Study questions on a designed minibinder for a viral replisome organizer

The target is a replisome organizer from a virus, a protein that helps set up the machinery copying viral DNA. The chain used here may be only one domain of it.

Target sequence: MAEKRMFSAKIIESDAFLDIPATAQMLYFHICMNADDDGFVNNPRKIIRMCGASDDDLKILIDSRFLLSFDSGVVLVKHWRIHNYIPPDRYKPSCYVDEKGKVGLKQNGAYTTDPKKMVSPVEGNPKKSCYDKEIKLDKR

The site on the target combines two strands, Arg5 to Ser8 and Asp132 to Lys136, with helices that include Ala9 to Glu13 and Ala22 to Met33. It is greasy in places (Phe7, Met26, Phe29, Met33, Ile135, Leu137) and charged in others (Lys4, Glu13, Lys133, Glu134, Lys136).

The binder is a minibinder of 84 residues, with three helices followed by two strands. In the starting model, binder strand 1 pairs with target residues 133 to 137, binder strand 2 pairs with target residues 5 to 9, and binder helix 2 lies against the target's helices.

Starting binder sequence: DDDDDEDKLERFFRRFKSPKARRRARRLFYRVVAALHGPEAMRRRLSERQMRRILREILKYYRISLVYNEDGDHVYVAFEPRDQ

Here is the predicted structure of the unmutated complex.
Amino acid sequence: MAEKRMFSAKIIESDAFLDIPATAQMLYFHICMNADDDGFVNNPRKIIRMCGASDDDLKILIDSRFLLSFDSGVVLVKHWRIHNYIPPDRYKPSCYVDEKGKVGLKQNGAYTTDPKKMVSPVEGNPKKSCYDKEIKLDKR
Amino acid sequence: DDDDDEDKLERFFRRFKSPKARRRARRLFYRVVAALHGPEAMRRRLSERQMRRILREILKYYRISLVYNEDGDHVYVAFEPRDQ
Repeated sequence: MAEKRMFSAKIIESDAFLDIPATAQMLYFHICMNADDDGFVNNPRKIIRMCGASDDDLKILIDSRFLLSFDSGVVLVKHWRIHNYIPPDRYKPSCYVDEKGKVGLKQNGAYTTDPKKMVSPVEGNPKKSCYDKEIKLDKR
Repeated sequence: DDDDDEDKLERFFRRFKSPKARRRARRLFYRVVAALHGPEAMRRRLSERQMRRILREILKYYRISLVYNEDGDHVYVAFEPRDQ
């Protein structure tokens, strides 16, 4: 069943993100919508075909460090845990256990594969701020 | 009708007290809406009428919400696919 996905203005309005081409930005949003609850995507090239992006857009996202790539062809949304909170009763751990085992968290909560930057292992999702409010745009 | 949708959108964004946070929320909202619609919407400067049409199409497939705190340090747009 498809799940709610959130997009943080802090990441999306960063100079680094705004400086990549519009089609790479579009691909990023589609990758985020299709990622599992830990931020992994099995076949990013299928998403590229579905949304009308290109392989160059994927390369840009990896080179700009918005995605982490693995030899298996799996990609990971680096800022997944900055974008999303998933309640524990709905959280489905990723089946990409080998890839997840190579990943840790930086001080800022982003994923990293660099052991020098890791400050903790990946465990669960970060807690939602108790002061955040949600307002829904109704459709009738 | 279109006027009722426009009022709902303006009320949605007016919940931000900070003009900076409001601009961030509006830009984020429309950028994700355009991205989910397609590459042409991402590349073009759309009129307000065109964007409302795109929004109505996207709302057939997604529930959309805004998540924020009063300080404006946390500003998010959330998209939840409808079960259809």

Every structure here is a computer model, and every effect on binding is a model's estimate, not a measurement. Each step changes the baseline, the best design so far, and a mutation is kept only if the prediction improves.

Step 1. Does Y68V together with N69S weaken the interaction between the binder and the target?

Result: Yes, the interaction is predicted to weaken, so the baseline stays as it is. Both residues sit in binder strand 1. Tyr68 lies against the target's Lys133 and Ile135 and pairs with Lys133 through its backbone. Val68 keeps the backbone pairing but loses the side-chain contacts. Residue 69 only grazes the target's Tyr131 and Asp132 as Asn, and does little more as Ser. A likely reason is that valine is too small to replace the tyrosine ring, though the two mutations are not separated here.

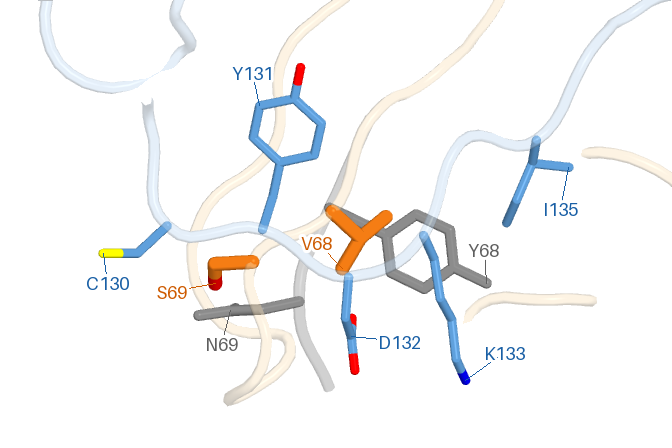
Close-up of Y68V and N69S near the target's Cys130, Tyr131, Asp132, Lys133 and Ile135, with the old side chains gray, the new ones orange and the target's residues blue. Throughout, dashed lines are the polar contacts of just the one model drawn; the text follows the consensus of the predictions, so the two can differ.

Step 2. Would the L59W, E70R variant hurt the binder's grip on the target?

Result: Yes, it is predicted to weaken binding, and the baseline is unchanged. In binder helix 3, Leu59 rests on the target's Leu137; Trp59 does too, and also reaches Lys139. In the loop between the binder's strands, Glu70 lightly touches the target's Lys133, while Arg70 makes a backbone hydrogen bond to Asp132. The contacts grow, so they do not explain the loss. One possibility is that Arg70 brings positive charge close to Lys133, where Glu70 offered the opposite charge.

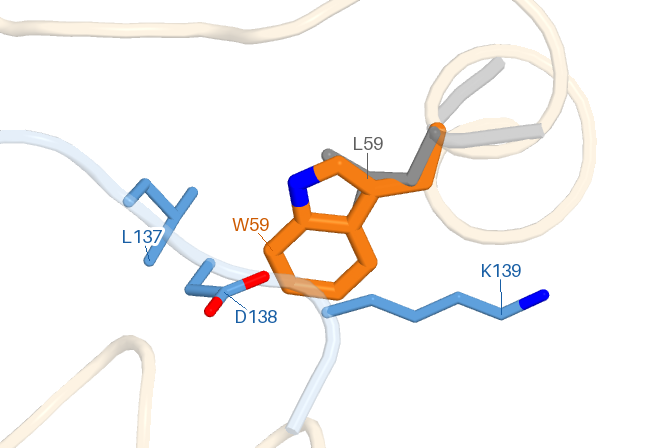
Close-up of L59W near the target's Leu137, Asp138 and Lys139.

Step 3. After R26K, A35G and N69S, how well does this binder bind?

Result: Probably better than before, by the model's estimate, so all three mutations join the baseline. Residue 26, in binder helix 2, has no steady contact with the target as Arg or Lys. Ala35, in the same helix, touches the target's Met26 and Phe29; Gly35 gives up those contacts but keeps its backbone hydrogen bond to His30. Residue 69 still only brushes the target. Nearby, the binder's Leu36 now meets Phe29. Glycine's small size may let Leu36 come closer, but the three changes arrive together and none can claim the gain.

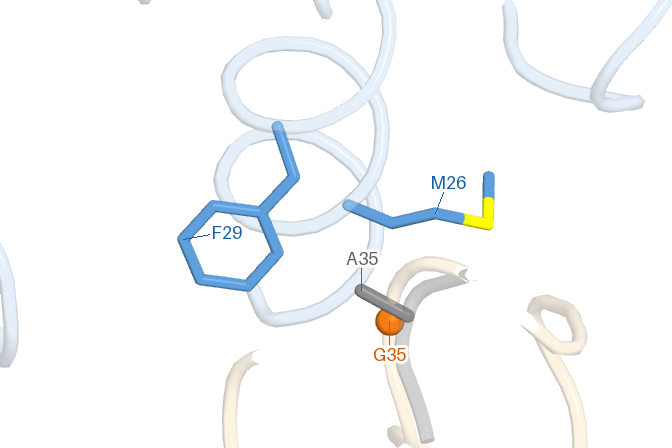
Close-up of A35G near the target's Met26 and Phe29.

Step 4. Can you please tell me, is the V32Y, F79L, E80Q variant better, worse, or the same as the baseline for binding the target?

Result: Worse, and by a large margin in the prediction; the baseline stands. Tyr32, in binder helix 2, still touches the target's Phe7 and Phe29, as Val32 does. In binder strand 2, Leu79 keeps its backbone pairing with Arg5 and its contact with Met33 but loses Phe7, and Gln80 still meets Lys4. Helix 2 suffers elsewhere: Phe29 of the binder leaves Leu137, Gly35 loses its hydrogen bond to His30, and Leu36 leaves the target's Phe29. The bulk of Tyr32 may push the helix away, though the three mutations are not tested apart.

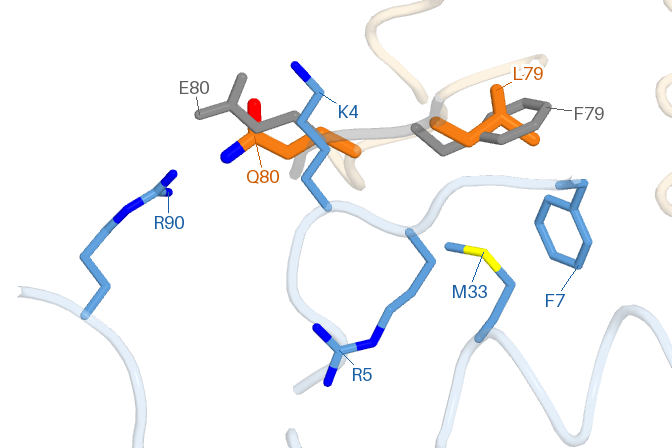
Close-up of F79L and E80Q near the target's Lys4, Arg5, Phe7 and Met33.

Step 5. Does R15M together with M42W weaken the interaction between the binder and the target?

Result: Yes, the model expects a weaker interaction, and the baseline does not change. In binder helix 1, residue 15 touches the target's Ile135 both as Arg and as Met. In the loop after helix 2, Met42 sits against the target's Ala22 and Gln25; Trp42 keeps both and adds Phe29. Nothing in these contacts accounts for the drop, and the pair cannot be split to show which mutation matters.

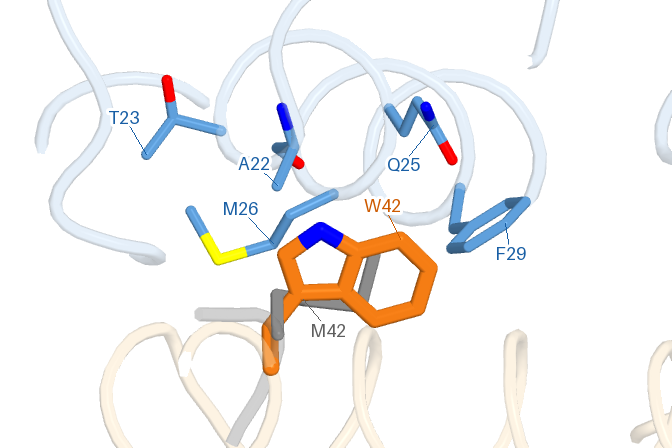
Close-up of M42W near the target's Ala22, Thr23, Gln25, Met26 and Phe29.

Step 6. Would the S65T, Y68A variant hurt the binder's grip on the target?

Result: Yes, it is predicted to weaken binding greatly, so neither mutation is kept. Both positions are in binder strand 1. Ser65 hydrogen-bonds to the target's Glu134; Thr65 still touches Glu134 and Lys136 but lacks that bond. Tyr68 covers Lys133 and Ile135, whereas Ala68 touches neither and keeps backbone pairing only with Asp132, not with Lys133. The binder's Phe12, Arg15 and Arg31 also lose contacts. Alanine probably leaves uncovered the surface that the tyrosine ring shields, but S65T may share the blame.

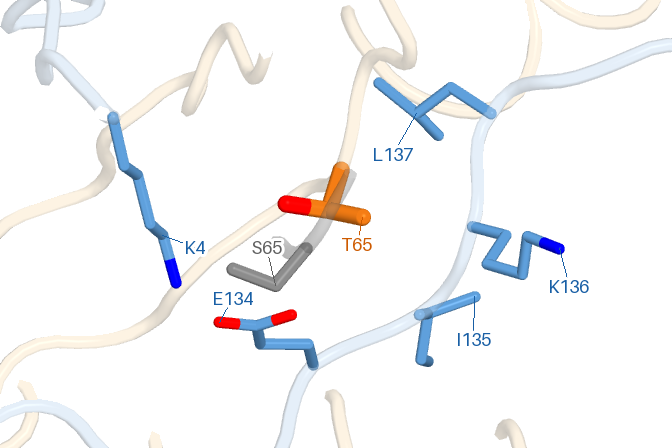
Close-up of S65T near the target's Lys4, Glu134, Ile135, Lys136 and Leu137.

Step 7. After V67Y, how well does this binder bind?

Result: Probably better than before, according to the model, and Tyr67 enters the baseline. Residue 67 is in binder strand 1. Val67 touches the target's Met6, Tyr131 and Glu134. Tyr67 keeps all three and adds hydrogen bonds to Lys4 and Glu134, while the binder's neighboring Ser65 loses its contacts with Glu134 and Lys136. This is a single mutation, so the predicted gain belongs to it. Tyrosine's hydroxyl group likely suits a spot with charged neighbors, where valine has nothing polar to offer.

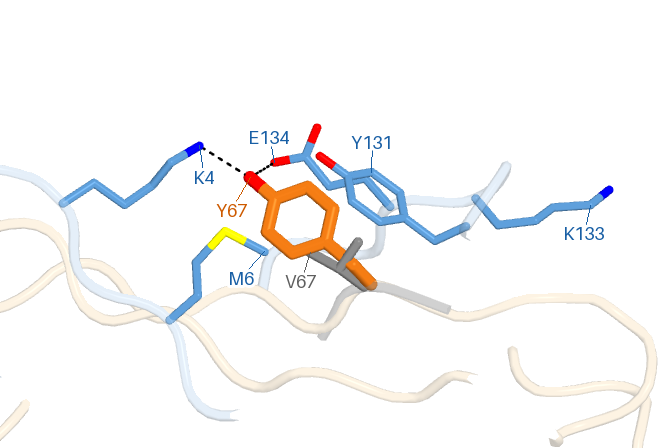
Close-up of V67Y near the target's Lys4, Met6, Tyr131, Lys133 and Glu134.

Step 8. Can you please tell me, is the D7A, Y68V, A78G variant better, worse, or the same as the baseline for binding the target?

Result: About the same, the model predicts, so the baseline is kept. Asp7, in binder helix 1, has no steady contact before or after. Val68 loses the target's Lys133 and Ile135, and its backbone now pairs only with Asp132. In binder strand 2, Ala78 touches Lys4 and Met6, which Gly78 merely skims. Helix 1 also shifts its contacts: Phe12 and Arg15 lose some, while Asp5 and Lys8 gain Leu137 and Lys8 hydrogen-bonds to the backbone of Lys136. Those gains may offset the losses.

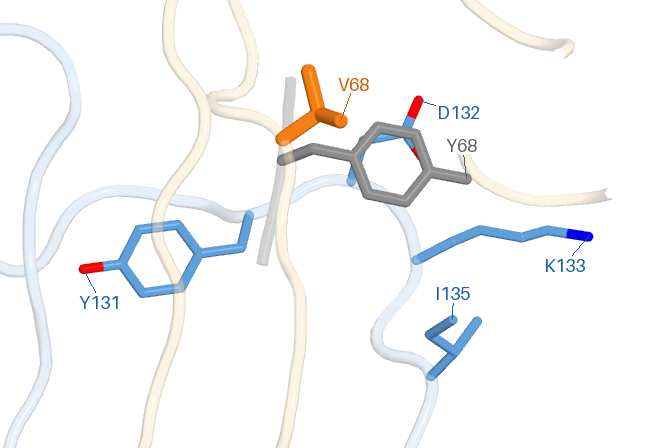
Close-up of Y68V near the target's Tyr131, Asp132, Lys133 and Ile135.

Step 9. Does G38L together with P81L weaken the interaction between the binder and the target?

Result: Yes, and the predicted loss is large; the baseline remains. Gly38, in the loop after binder helix 2, lightly touches the target's Met26, and Leu38 has no steady contact at all. Pro81, near the end of binder strand 2, sits against Ala2 and Glu3, while Leu81 only skims them. The binder's Ile64 also loses its side-chain contact with Leu137. Leucine is much larger than glycine and may disturb the loop, but the two mutations are tested only as a pair.

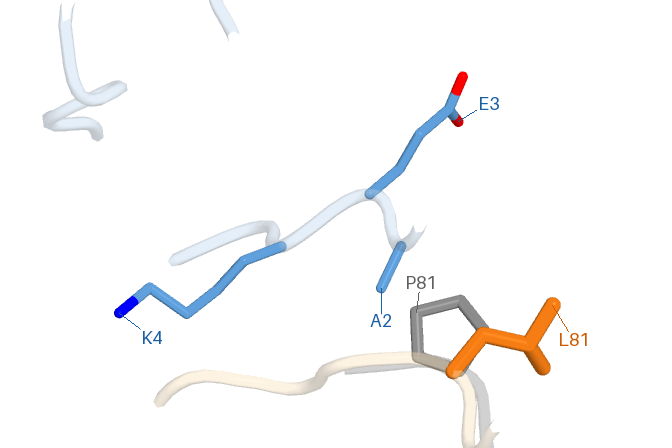
Close-up of P81L near the target's Ala2, Glu3 and Lys4.

Step 10. Would the R31N, E80F variant hurt the binder's grip on the target?

Result: No, binding is predicted to hold steady, and with no gain the baseline stays. Arg31, in binder helix 2, hydrogen-bonds to the target's Gln25 and lies on Phe29; the shorter Asn31 only grazes Leu18 and Phe29. Residue 80, in binder strand 2, touches Lys4 as Glu or Phe. Tyr67 loses its hydrogen bond to Lys4, but Arg15 gains one to the backbone of Lys136, and Ser65 and Arg82 pick up contacts. The gains may balance the losses.

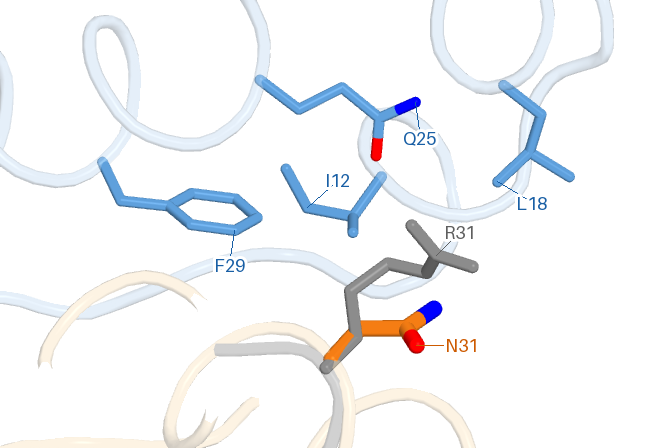
Close-up of R31N near the target's Ile12, Leu18, Gln25 and Phe29.

Step 11. After F12K and V32A, how well does this binder bind?

Result: Probably better than before, in the model's view, and both mutations enter the baseline. In binder helix 1, Phe12 touches the target's Ile135, Lys136 and Leu137. Lys12 stays on Ile135 and Leu137 and adds a hydrogen bond to the backbone of Lys136. In helix 2, Ala32 keeps Phe29 but gives up Phe7. Leu36 gains a backbone hydrogen bond to His30, while Arg27 loses its salt bridge with Glu13. Lysine may suit position 12 because it pairs a greasy stem with a polar tip, though V32A could contribute as much.

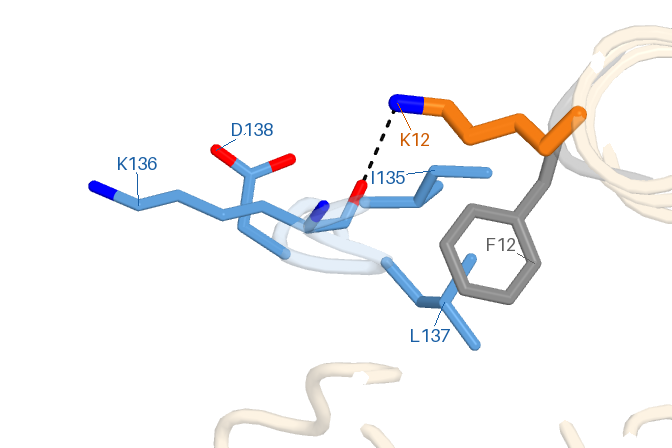
Close-up of F12K near the target's Ile135, Lys136, Leu137 and Asp138.

Step 12. Can you please tell me, is the D4A, H74N, Y76W variant better, worse, or the same as the baseline for binding the target?

Result: Worse, by prediction, so the baseline is unchanged. Asp4, in binder helix 1, has no steady contact either way. In binder strand 2, His74 touches the target's Cys130, while Asn74 hydrogen-bonds to Lys10 instead. Tyr76 lies among Met6, Phe7, Ser8, Ser129 and Tyr131; Trp76 keeps them all, adds His83 and hydrogen-bonds to the backbone of Ile82. Arg27 even regains its salt bridge with Glu13. The contacts improve on paper and do not explain the result.

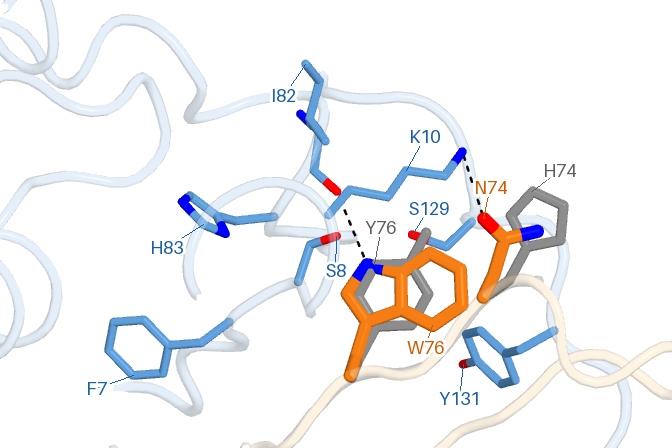
Close-up of Y76W and H74N near the target's Phe7, Ser8, Lys10, Ile82, His83, Ser129 and Tyr131.

Step 13. Does Y68V alone weaken the interaction between the binder and the target?

Result: Yes, a weaker interaction is predicted, and Tyr68 stays in the baseline. Val68 keeps both backbone pairings, with Asp132 and Lys133, but its side chain no longer meets Lys133 or Ile135. Elsewhere the binder's Glu70 gains Asp132, while Tyr76 loses Tyr131. With only one mutation made, the predicted loss traces to it. The smaller, non-aromatic valine probably covers too little of the target here.

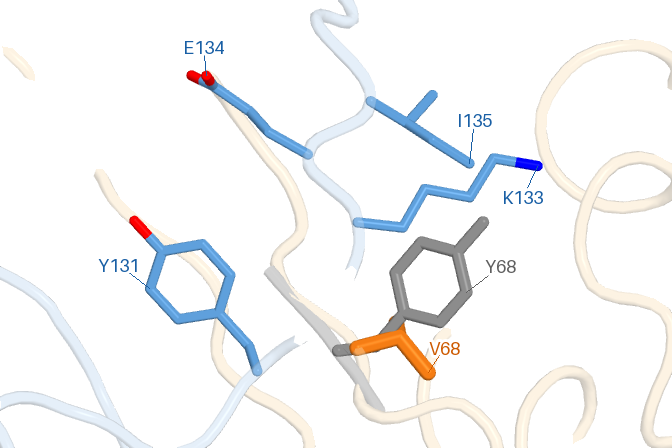
Close-up of Y68V near the target's Tyr131, Lys133, Glu134 and Ile135.

Step 14. Would the Y76W variant hurt the binder's grip on the target?

Result: Yes, it is predicted to weaken binding, so Tyr76 stays. Trp76 drops the target's Ser129, adds His83 and hydrogen-bonds to the backbones of Ile82 and His83. Arg27 of the binder regains its salt bridge with Glu13, while Leu28 loses Ser8. This mutation stands alone, so the predicted loss is its own. Tryptophan's extra size may carry a cost in fit, but the contact changes do not show one.

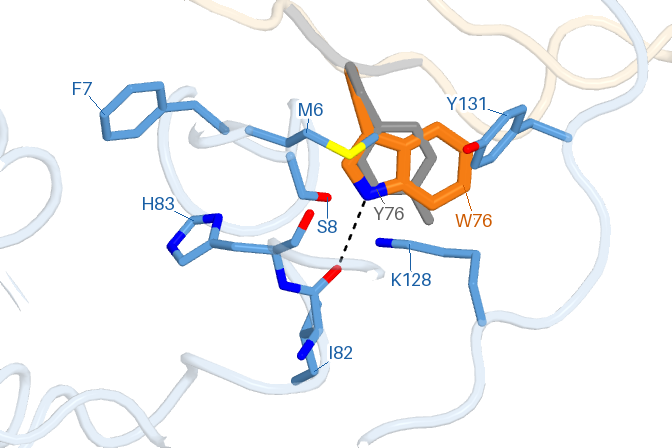
Close-up of Y76W near the target's Met6, Phe7, Ser8, Ile82, His83 and Tyr131.

Step 15. After G72L, Y76W and A78G, how well does this binder bind?

Result: Probably less well than before, the model suggests, and the baseline stands. Gly72, in the loop between the binder's strands, has no steady contact, and Leu72 just brushes the target's Cys130. Trp76 again gains His83 and the backbones of Ile82 and His83. Gly78 loses the contact Ala78 has with Lys4. Binder residue Tyr68, though not mutated, comes off Lys133 and Ile135, and losing that aromatic cover may be part of the cost.

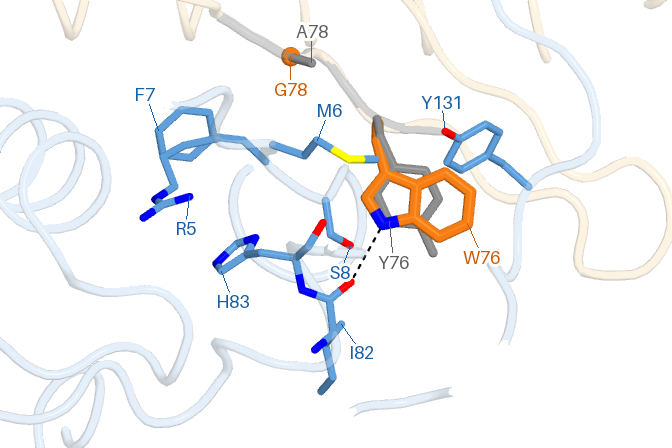
Close-up of Y76W and A78G near the target's Arg5, Met6, Phe7, Ser8, Ile82, His83 and Tyr131.

Step 16. Can you please tell me, is the Y67A, H74N, Y76W variant better, worse, or the same as the baseline for binding the target?

Result: Worse, as predicted by the model, and nothing is carried forward. Tyr67 hydrogen-bonds to the target's Lys4 and Glu134 and touches Met6 and Tyr131; Ala67 keeps only Tyr131. Asn74 trades Cys130 for a hydrogen bond to Lys10, and Trp76 gains His83, Cys130 and the backbones of Ile82 and His83. Alanine has no polar group to replace the lost hydrogen bonds, a probable part of the decline, though three mutations share it.

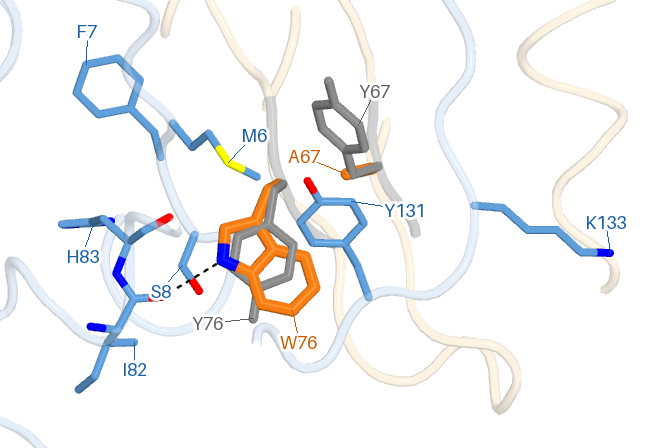
Close-up of Y76W and Y67A near the target's Met6, Phe7, Ser8, Ile82, His83, Tyr131 and Lys133.

Step 17. Does H74N together with Y76W weaken the interaction between the binder and the target?

Result: Yes, the model again expects weakening, so the baseline holds. Asn74 exchanges the target's Cys130 for a hydrogen bond to Lys10. Trp76 keeps every contact of Tyr76 and adds His83, Cys130 and the backbones of Ile82 and His83. Against that, the binder's Leu36 loses its side-chain contacts with His30 and Met33. That lost greasy contact may matter, but the contacts as a whole leave the result largely unexplained.

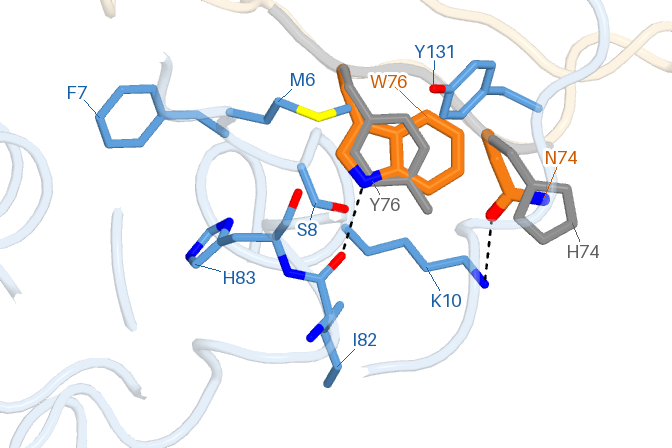
Close-up of Y76W and H74N near the target's Met6, Phe7, Ser8, Lys10, Ile82, His83 and Tyr131.

Step 18. Would the L28Y, V75D, R82L variant hurt the binder's grip on the target?

Result: No, binding is predicted to stay about level, and the baseline is retained. In binder helix 2, Leu28 touches the target's Ser8, Ala9 and Ile12; Tyr28 keeps Ala9 and adds Glu13. Asp75, in strand 2, keeps its backbone pairing with Ala9 but loses the side-chain contact. Leu82 lacks the hydrogen bond Arg82 makes to the backbone of Asp138. The salt bridge with Glu13 passes from Arg24 to Arg27, which may help keep the balance.

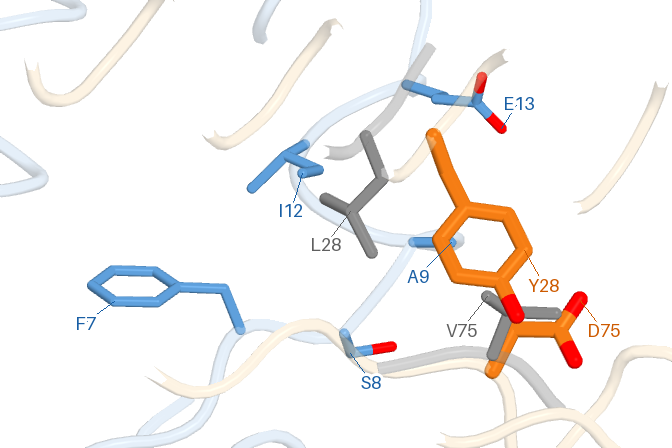
Close-up of L28Y and V75D near the target's Phe7, Ser8, Ala9, Ile12 and Glu13.

Step 19. After P81R, how well does this binder bind?

Result: Probably about as well as before, on the model's estimate, so Pro81 stays in the baseline. Pro81 sits against the target's Ala2 and Met33. Arg81 grazes those two along with Glu3 and Asn34, and the binder's Glu80 gains Ala2 while Leu28 loses Ser8. The longer arginine may make up in reach what it lacks in firm contact.

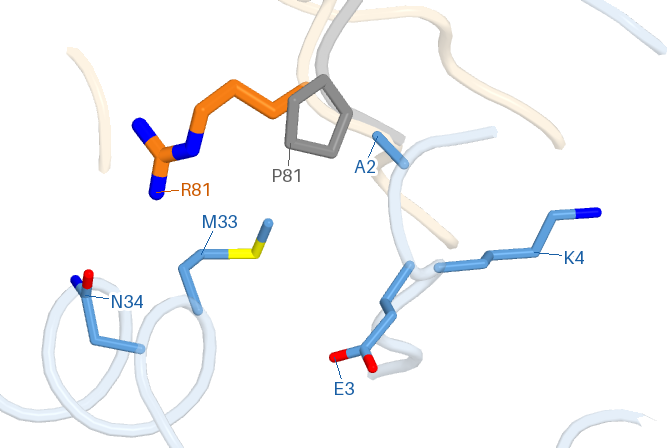
Close-up of P81R near the target's Ala2, Glu3, Lys4, Met33 and Asn34.

The best design overall is the baseline set at step 11. It carries F12K, R26K, V32A, A35G, V67Y and N69S, and is predicted to bind far better than the start. Whether it binds in reality is unknown.

Final binder sequence: DDDDDEDKLERKFRRFKSPKARRRAKRLFYRAVAGLHGPEAMRRRLSERQMRRILREILKYYRISLYYSEDGDHVYVAFEPRDQ

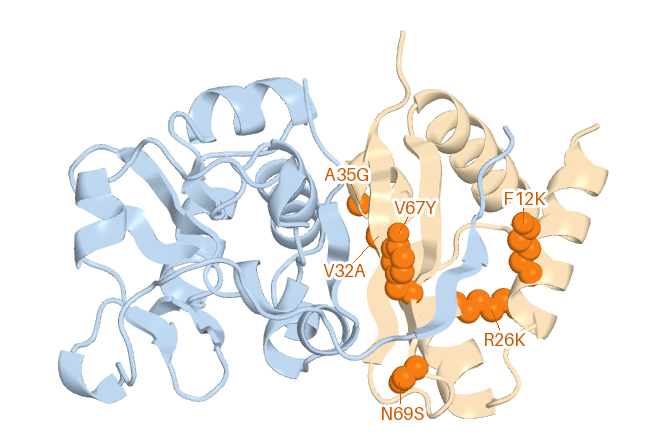
The whole final complex, with the target pale blue, the binder pale orange and the side chains that differ from the start shown as orange spheres.

What does this target want from a binder? The predictions favor two strands that pair with it along their backbones: binder residues 64, 66 and 68 beside the target's 132 to 137, and residues 75, 77 and 79 beside its 5 to 9. On that frame, position 68 favors tyrosine over Lys133 and Ile135. Valine alone is predicted to be worse, though one combination containing it comes out level, and alanine appears only in a much worse pair. Position 67 favors tyrosine, which can hydrogen-bond to Lys4 and Glu134. Position 76 favors tyrosine over tryptophan, which is predicted to be worse alone and in every combination tried, despite its added contacts.

Against the target's Phe29, His30 and Met33, binder helix 2 seems to favor small residues at 32 and 35 beside a greasy Leu36, and arginines at 24 or 27 can meet Glu13. Lysine at position 12 looks suited to Ile135, Leu137 and the backbone of Lys136. The evidence for 12, 32 and 35 comes from combined mutations, so it is suggestive only.

The edge is more forgiving: arginine at 81 is predicted to be level with proline, and phenylalanine at 80 comes out level alongside R31N. What to avoid, on these predictions, is trimming Tyr68 or enlarging Tyr76. Be wary too of tyrosine at 32, leucine at 38, and tryptophan at 42 or 59, each seen only in combinations that fare worse. Above all, more contacts do not guarantee a better predicted binder.